Designing an antibody against an AsnC family regulator

Let's begin with a glutamate. It sat in a loop between a helix and a strand of our target, an AsnC family transcriptional regulator from Phyllobacteriaceae, and the light chain of the starting antibody Fv gathered around it. The heavy chain covered the neighboring helix and strands.

The target sequence: MKTVFVQLQCVPGQTYAVADELYEREVASELYSTSGDYDLMMKIYIEDDVDIGKFINENVANVPGIVRSLTTLTFKAF

The starting antibody: VH: QVQLVQSGAEVKKPGASVKVSCKAFGYTFTDHYMHWVRQAPGQGLEWVGWIRPSTGRTRYAQKFQGRVTMTRDTSISTAYMELSRLRSDDTAVYYCARVDVFSLGGIVSWGQGTMVTVSS VL: DIQMTQSPSSVSASVGDRVTIACQASQYSRFYYNWYQQRPGKAPQLLIYAISKLHSGVPSRFSGSGSGTDFTLTINSLQPEDFATYYCQQLKKGVYTFGGGTKLEIK

Predicted structure:
Amino acid sequence: MKTVFVQLQCVPGQTYAVADELYEREVASELYSTSGDYDLMMKIYIEDDVDIGKFINENVANVPGIVRSLTTLTFKAF
Amino acid sequence: QVQLVQSGAEVKKPGASVKVSCKAFGYTFTDHYMHWVRQAPGQGLEWVGWIRPSTGRTRYAQKFQGRVTMTRDTSISTAYMELSRLRSDDTAVYYCARVDVFSLGGIVSWGQGTMVTVSS
Amino acid sequence: DIQMTQSPSSVSASVGDRVTIACQASQYSRFYYNWYQQRPGKAPQLLIYAISKLHSGVPSRFSGSGSGTDFTLTINSLQPEDFATYYCQQLKKGVYTFGGGTKLEIK
């Protein structure tokens, strides 16, 4: 399992609609509303043999109401 | 401060319908899913379904498809569950239950329960 | 049909004991496994969500673990208030499924 963090900027007023869709897709292991340049922070686990970019495009980036996203790969948990 | 307040106990005959209400306090009603969970006397928990108050979308347990209808009135922060064609094995306490999507499916608040008794 | 098989159905234990309750899902659902406590005559309360995360206000003597389709709730050093019924629950494709419950009784 690979750990990936995704930050999402949402269309103003649509943060909960985006959060609802991500929740209903059952992709998140953690989901937070956040302050700053992004509105949501999501932690996901992706299987080692899965293309991360394809997974994000198919399961996250196509949610209506997302303006932009930032995907952060991880190397080690301390 | 979060509170879910349900309507009072009901006694029904087989074949009737019941409509239980659940009024929400202390949070933004349209930001959370509302679930219904029942518990027959001496038995375990049984999920009935959920409604998303912001959209009115619903999902029902297969067992209740065609007999249950969940609705809401966002103007008074109230959810409803109506169960039709009642039979004796529908006798249970019916709970409304709040899910915050940021709890990833955990039910974080429960109503006090509404006893529905179905007897011939 | 999704099933959550919970065992044991009841257990007797003493204050201070360590108790483990098991739950097995018939279908895989990544991290959407929760645990509830229900005291007699009360509504259930959330203990653990997402396999191992403690809900706010839950004492640290409660812990959850598991992987795949096998999950456990552990109560370390039982207290008098812990004698209750415990339920596991899975979320998969919008559907909630509860285990049959485990009644924890005083020995």

That glutamate was E26. Numbering runs sequentially along each chain; I'll mark antibody residues heavy or light, and unmarked ones are the target's. No experiment stands behind these structures or binding outcomes; all are predictions. Each candidate was built on the running best, and its substitutions were carried forward only if it took that place.

The first candidate was heavy Y33F/heavy R52Y/light Y32H. Heavy Y33 had touched Y23 and hydrogen-bonded to E24, heavy R52 had formed a salt bridge with D20, and light Y32 had bonded to the backbone of E26, V27 and A28. Its predicted status: affinity greatly diminished versus the starting design. No reliable pose emerged, so I can't single out a cause.

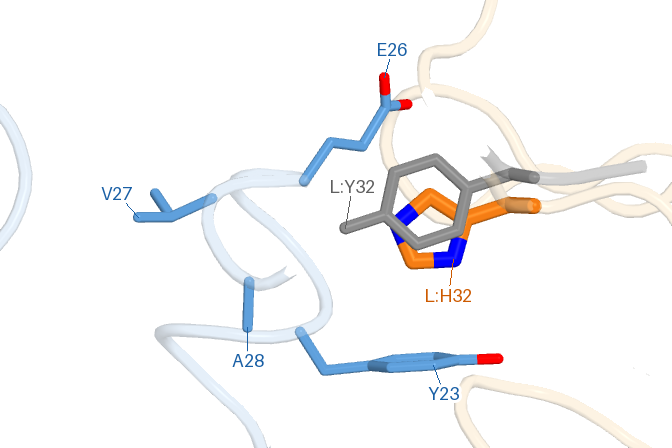
Light Y32H beside target Y23, E26, V27 and A28, with the old side chain gray, the new one orange and the target blue. Dashes in these pictures mark polar contacts in a single prediction; only those that persist from model to model count as bonds in the text.

Heavy Y33F/R52S changed the tyrosine bonded to E24 and the arginine paired with D20. Predicted affinity afterward stood far below that of the running best. The complex could not be placed with confidence. Removing polar partners of the helix's acidic face may have cost too much, though neither substitution was tested alone.

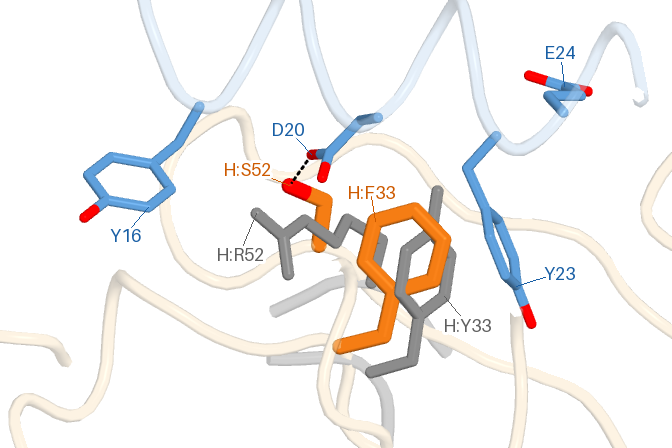
Heavy Y33F/R52S with target Y16, D20, Y23 and E24.

Heavy R52Y/V101M/L104M replaced that same arginine, the valine against A19 and Y23, and the leucine against S29 and E30. In this variant, modelled recognition of the target was far poorer than in the running best. Its pose was uncertain. Perhaps flexible methionines fitted these surfaces less well than branched side chains.

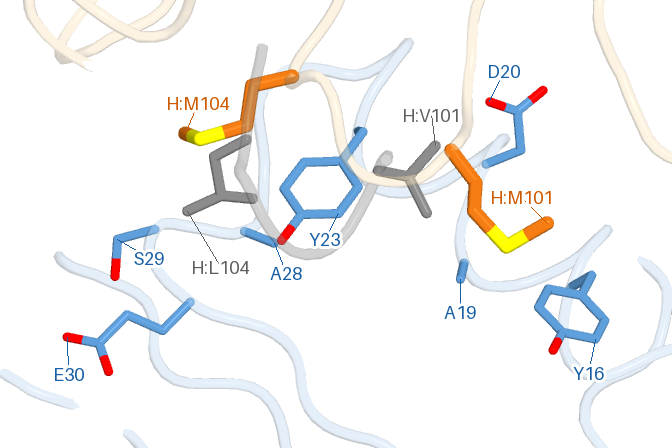
Heavy V101M/L104M with target A19, Y23, S29, E30 and their neighbors.

Next came heavy F102S/light R30M/light F31L. Heavy F102 had nestled among Y16, A19, L31, Y32, S33 and L40; light R30 had bonded to the Y45 backbone, and light F31 had touched S29 and Y45. With these substitutions, the binder was predicted to hold the target much less firmly. No trustworthy pose resulted. I suspect serine left the phenylalanine's largely hydrophobic pocket unfilled.

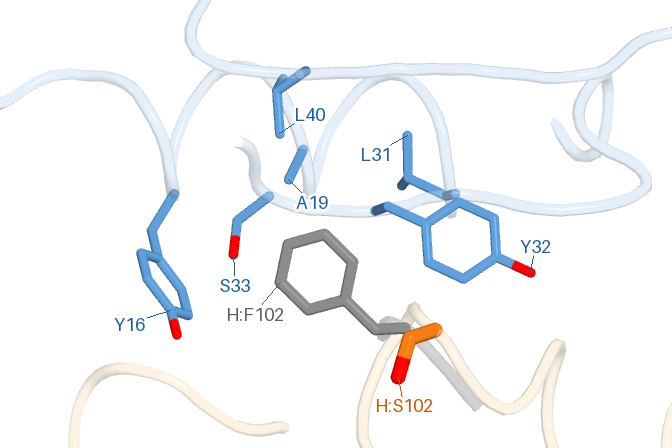
Heavy F102S overlaid on the earlier pose, among target Y16, A19, L31, Y32, S33 and L40.

In heavy V101I/light L91R, the old valine had rested on A19 and Y23, and the old leucine on Y23 and E26. At a quick look, the pair seemed to help predicted binding, and it became the running best. Isoleucine additionally reached D20. Arginine kept the leucine's packing, hydrogen-bonded to the Y23 backbone and formed a salt bridge with E26. Elsewhere, heavy Y33 gained a bond to D20, and light R30 one to the V27 backbone. Giving our glutamate a positive partner plausibly helped, although isoleucine may share the credit.

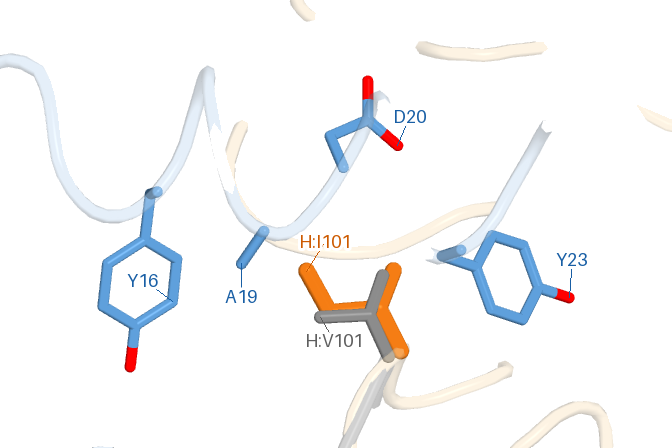
Heavy V101I with target Y16, A19, D20 and Y23.

Heavy F102Y/light G94S altered the pocket phenylalanine and a glycine whose backbone bonded to E26. The computed status was affinity sharply diminished versus the running best. Without a dependable pose, I can only suggest that the pocket had no place for a hydroxyl, or that the light-chain loop needed glycine's flexibility.

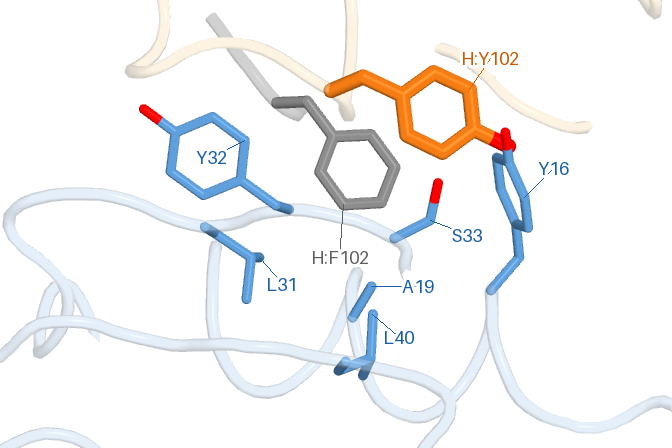
Heavy F102Y overlaid on the earlier pose, among target Y16, A19, L31, Y32, S33 and L40.

Then came heavy S103L/light R30K/light F31G. The serine had made no lasting contact. The arginine had bonded to the V27 and Y45 backbone and paired with E47, while the phenylalanine had lain against S29 and Y45. Expected affinity afterward stood above that of the running best, so all three were kept. Yet lysine only grazed E26 and F55, neither leucine nor glycine held a contact, and light Y32 lost its bond to V27. The contacts don't explain this gain.

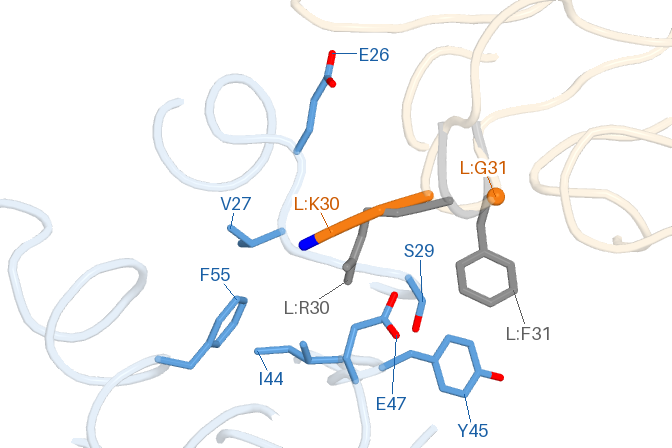
Light R30K/F31G with target E26, V27, S29, I44, Y45, E47 and F55.

Heavy R52Y/light K30E exchanged the arginine paired with D20 and the lysine grazing E26 and F55. In this variant, predicted recognition improved over the running best, and both substitutions went forward. Tyrosine lay against D20 without a salt bridge, heavy L104 gained contact with A28, and light Y96 lost its bond to Y23. The new glutamate sat near E47, normally an unfavorable pairing. Better packing may have outweighed those costs, but the cause remained unclear.

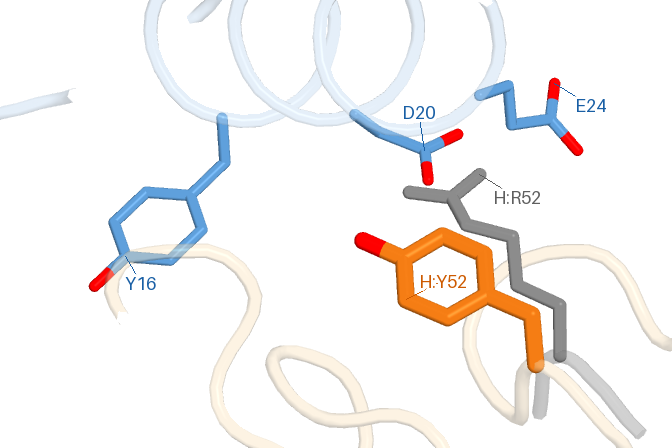
Heavy R52Y with target Y16, D20 and E24.

Heavy I101Y/light K93S replaced the isoleucine on A19 and Y23 and a lysine whose backbone bonded to E26. With this pair, the binder was expected to grip the target far less firmly. No convincing pose emerged. Serine can offer the same backbone bond, so my suspicion fell on tyrosine crowding the helix.

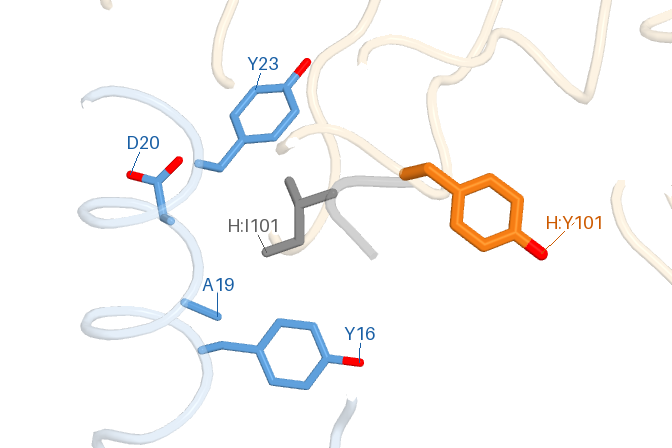
Heavy I101Y overlaid on the earlier pose, beside target Y16, A19, D20 and Y23.

Heavy W50N/F102N put asparagines in place of a tryptophan that had brushed E24 and the phenylalanine in the pocket. On a quick reading of the prediction, this seemed to hurt binding badly. The pose was unresolved. As with serine, a small polar side chain probably couldn't fill the pocket, though losing tryptophan may also have unsettled the antibody itself.

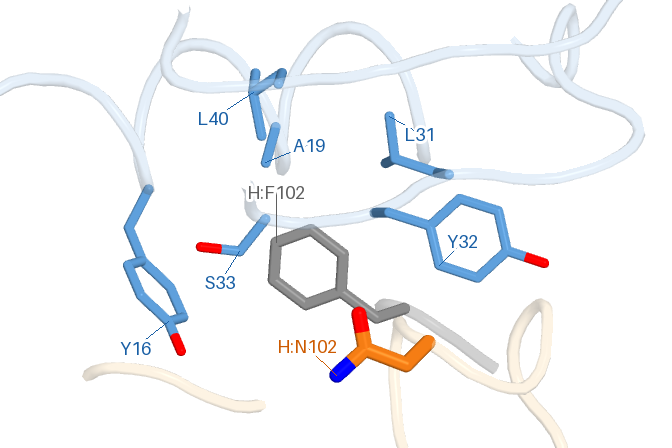
Heavy F102N overlaid on the earlier pose, among target Y16, A19, L31, Y32, S33 and L40.

Heavy Y33N/Y52H changed two tyrosines lying against D20; the first also hydrogen-bonded to it and touched Y23. Predicted status: affinity much diminished versus the running best. The antibody found no reliable placement. Smaller side chains may have been unable to cover the helix, despite their ability to hydrogen-bond.

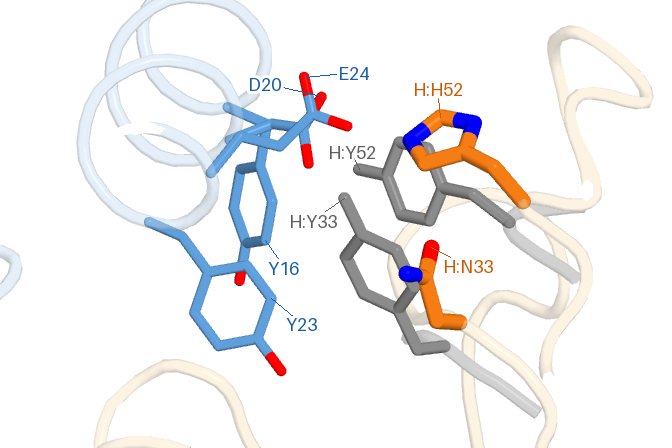
Heavy Y33N/Y52H overlaid on the earlier pose, beside target Y16, D20, Y23 and E24.

Now consider heavy Y33H/heavy L104I/light Y32V. Heavy Y33 had engaged D20 and Y23, the leucine had spanned A28, S29 and E30, and light Y32 had bonded to the E26 and A28 backbone. Computed affinity stood far below that of the running best. Histidine preserved the bond to D20, but isoleucine touched only E30 and valine had no steady contact. Those losses along the strand and loop likely mattered, even though light Y96 regained its bond to Y23.

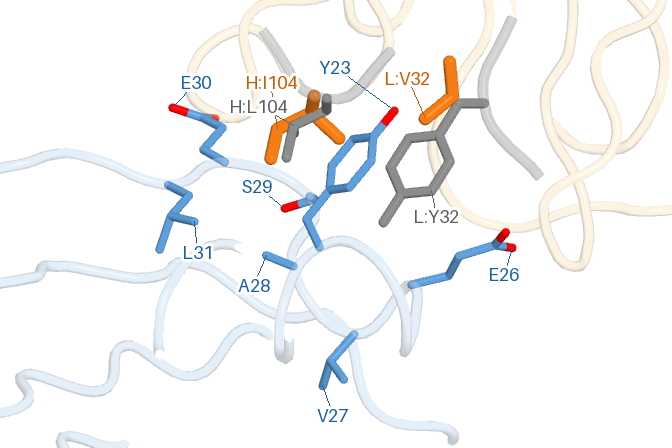
Heavy L104I/light Y32V with target Y23 and E26 through L31.

Heavy Y33F/heavy G105F/light Y32K changed the tyrosine bonded to D20, a glycine skimming Y23, and the tyrosine bonded to the target loop. In this variant, modelled recognition was far poorer than in the running best. There was no credible pose to inspect. The missing hydroxyls or the bulk replacing glycine could each have contributed.

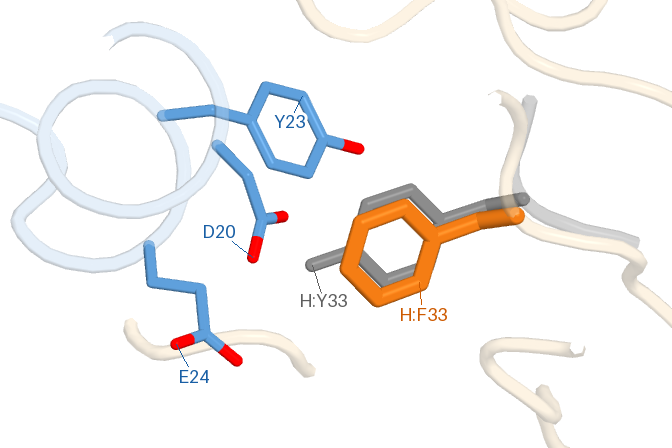
Heavy Y33F overlaid on the earlier pose, beside target D20, Y23 and E24.

Light Y32F/R91M brought us back to our glutamate. The tyrosine had bonded to the E26 and A28 backbone, while the arginine had paired with E26 and bonded to the Y23 backbone. With both replaced, the binder was predicted to hold the target much less firmly. Phenylalanine still touched E26, and methionine touched Y23 and E26, but their predecessors' hydrogen bonds and salt bridge were gone. I infer that packing alone was not enough for this polar loop.

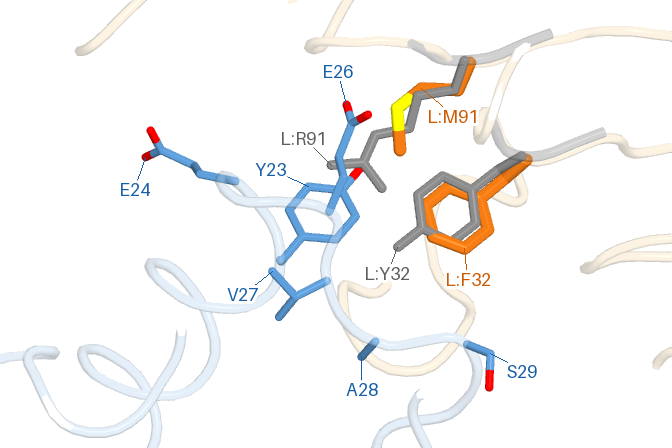
Light Y32F/R91M with target Y23, E24 and E26 through S29.

Heavy G105I/light K93H replaced the glycine near Y23 and the lysine bonded through its backbone to E26. At a glance, the pair seemed to hurt predicted binding severely. Histidine kept the backbone bond, and isoleucine made no lasting contact. Heavy L103 gained contacts with target L31 and Y32, and heavy L104 with Y23, while light K53 stopped packing against E30. These shifts don't readily explain the drop; replacing glycine may have strained the heavy-chain loop.

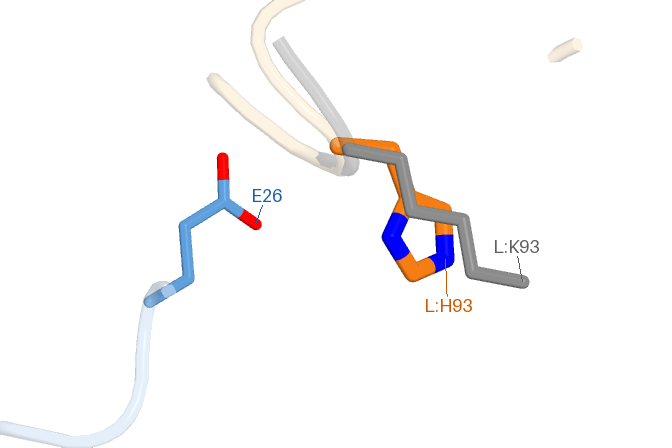
Light K93H with target E26.

Light R91T/G94P changed the arginine paired with E26 and the glycine bonded to it. Its status in the prediction: affinity greatly diminished versus the running best. The pose was uncertain, but threonine has no charge and proline has no backbone hydrogen to donate, so both links to the glutamate may have broken.

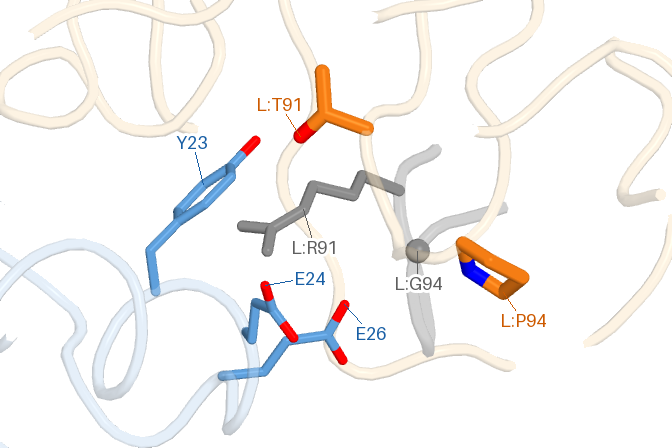
Light R91T/G94P with target Y23, E24 and E26.

Heavy I101V/L104T shortened the isoleucine on A19 and Y23 and the leucine across A28, S29 and E30. Expected affinity afterward stood far below that of the running best. Valine kept the same partners, whereas threonine merely brushed Y23 and S29. Lost packing along the strand seemed the likelier cause, although the return to valine could have contributed.

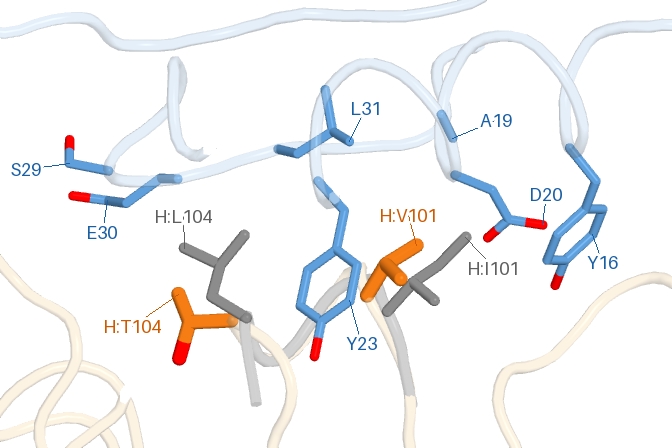
Heavy I101V/L104T with target A19, Y23, S29, E30 and their neighbors.

Heavy G105N/light R91K replaced the glycine skimming Y23 and the arginine engaging Y23 and E26. In this variant, computed recognition was far poorer than in the running best. No dependable pose emerged. Lysine kept the charge but perhaps could not reproduce arginine's spread of hydrogen bonds; equally, the heavy-chain loop may have needed its glycine.

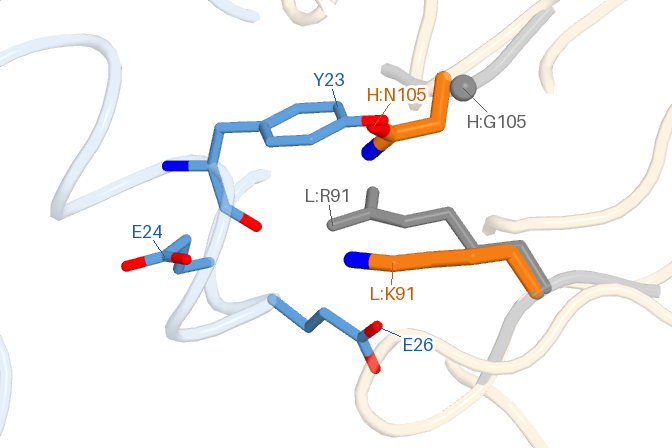
Heavy G105N/light R91K overlaid on the earlier pose, beside target Y23, E24 and E26.

The overall best was therefore the eighth candidate, carrying heavy R52Y/V101I/S103L and light R30E/F31G/L91R relative to the start. It was predicted to bind far better than the starting antibody, with a confidently modelled interface.

Its sequence: VH: QVQLVQSGAEVKKPGASVKVSCKAFGYTFTDHYMHWVRQAPGQGLEWVGWIYPSTGRTRYAQKFQGRVTMTRDTSISTAYMELSRLRSDDTAVYYCARVDIFLLGGIVSWGQGTMVTVSS VL: DIQMTQSPSSVSASVGDRVTIACQASQYSEGYYNWYQQRPGKAPQLLIYAISKLHSGVPSRFSGSGSGTDFTLTINSLQPEDFATYYCQQRKKGVYTFGGGTKLEIK

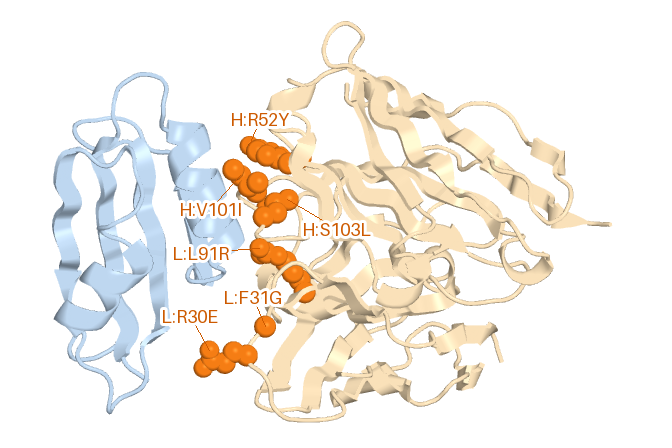
The whole final complex, with the target pale blue, the binder pale orange and side chains that differ from the start as orange spheres.

So what did this target want? Around E26, the predictions favored specific polar partners: arginine at light 91 for the salt bridge, tyrosine at light 32 for the loop's backbone, and backbone bonds from light K93 and light G94. Between helix and strands, they favored phenylalanine at heavy 102, flanked by isoleucine at heavy 101 and leucine at heavy 104. Along the acidic helix, they favored tyrosines at heavy 33 and 52. Heavy R57 paired with D20 and E24, light K53 paired with E30, and heavy D31 touched Y16, though none of those was varied. The original contacts of light 30 and 31 appeared dispensable.

Since substitutions always came in groups, the cautions are inferences too. The predictions favored avoiding polar groups at heavy 102, a large ring at heavy 101, shorter reach at heavy 104, added bulk at heavy 105, and anything that stripped hydrogen bonds from the glutamate and its loop.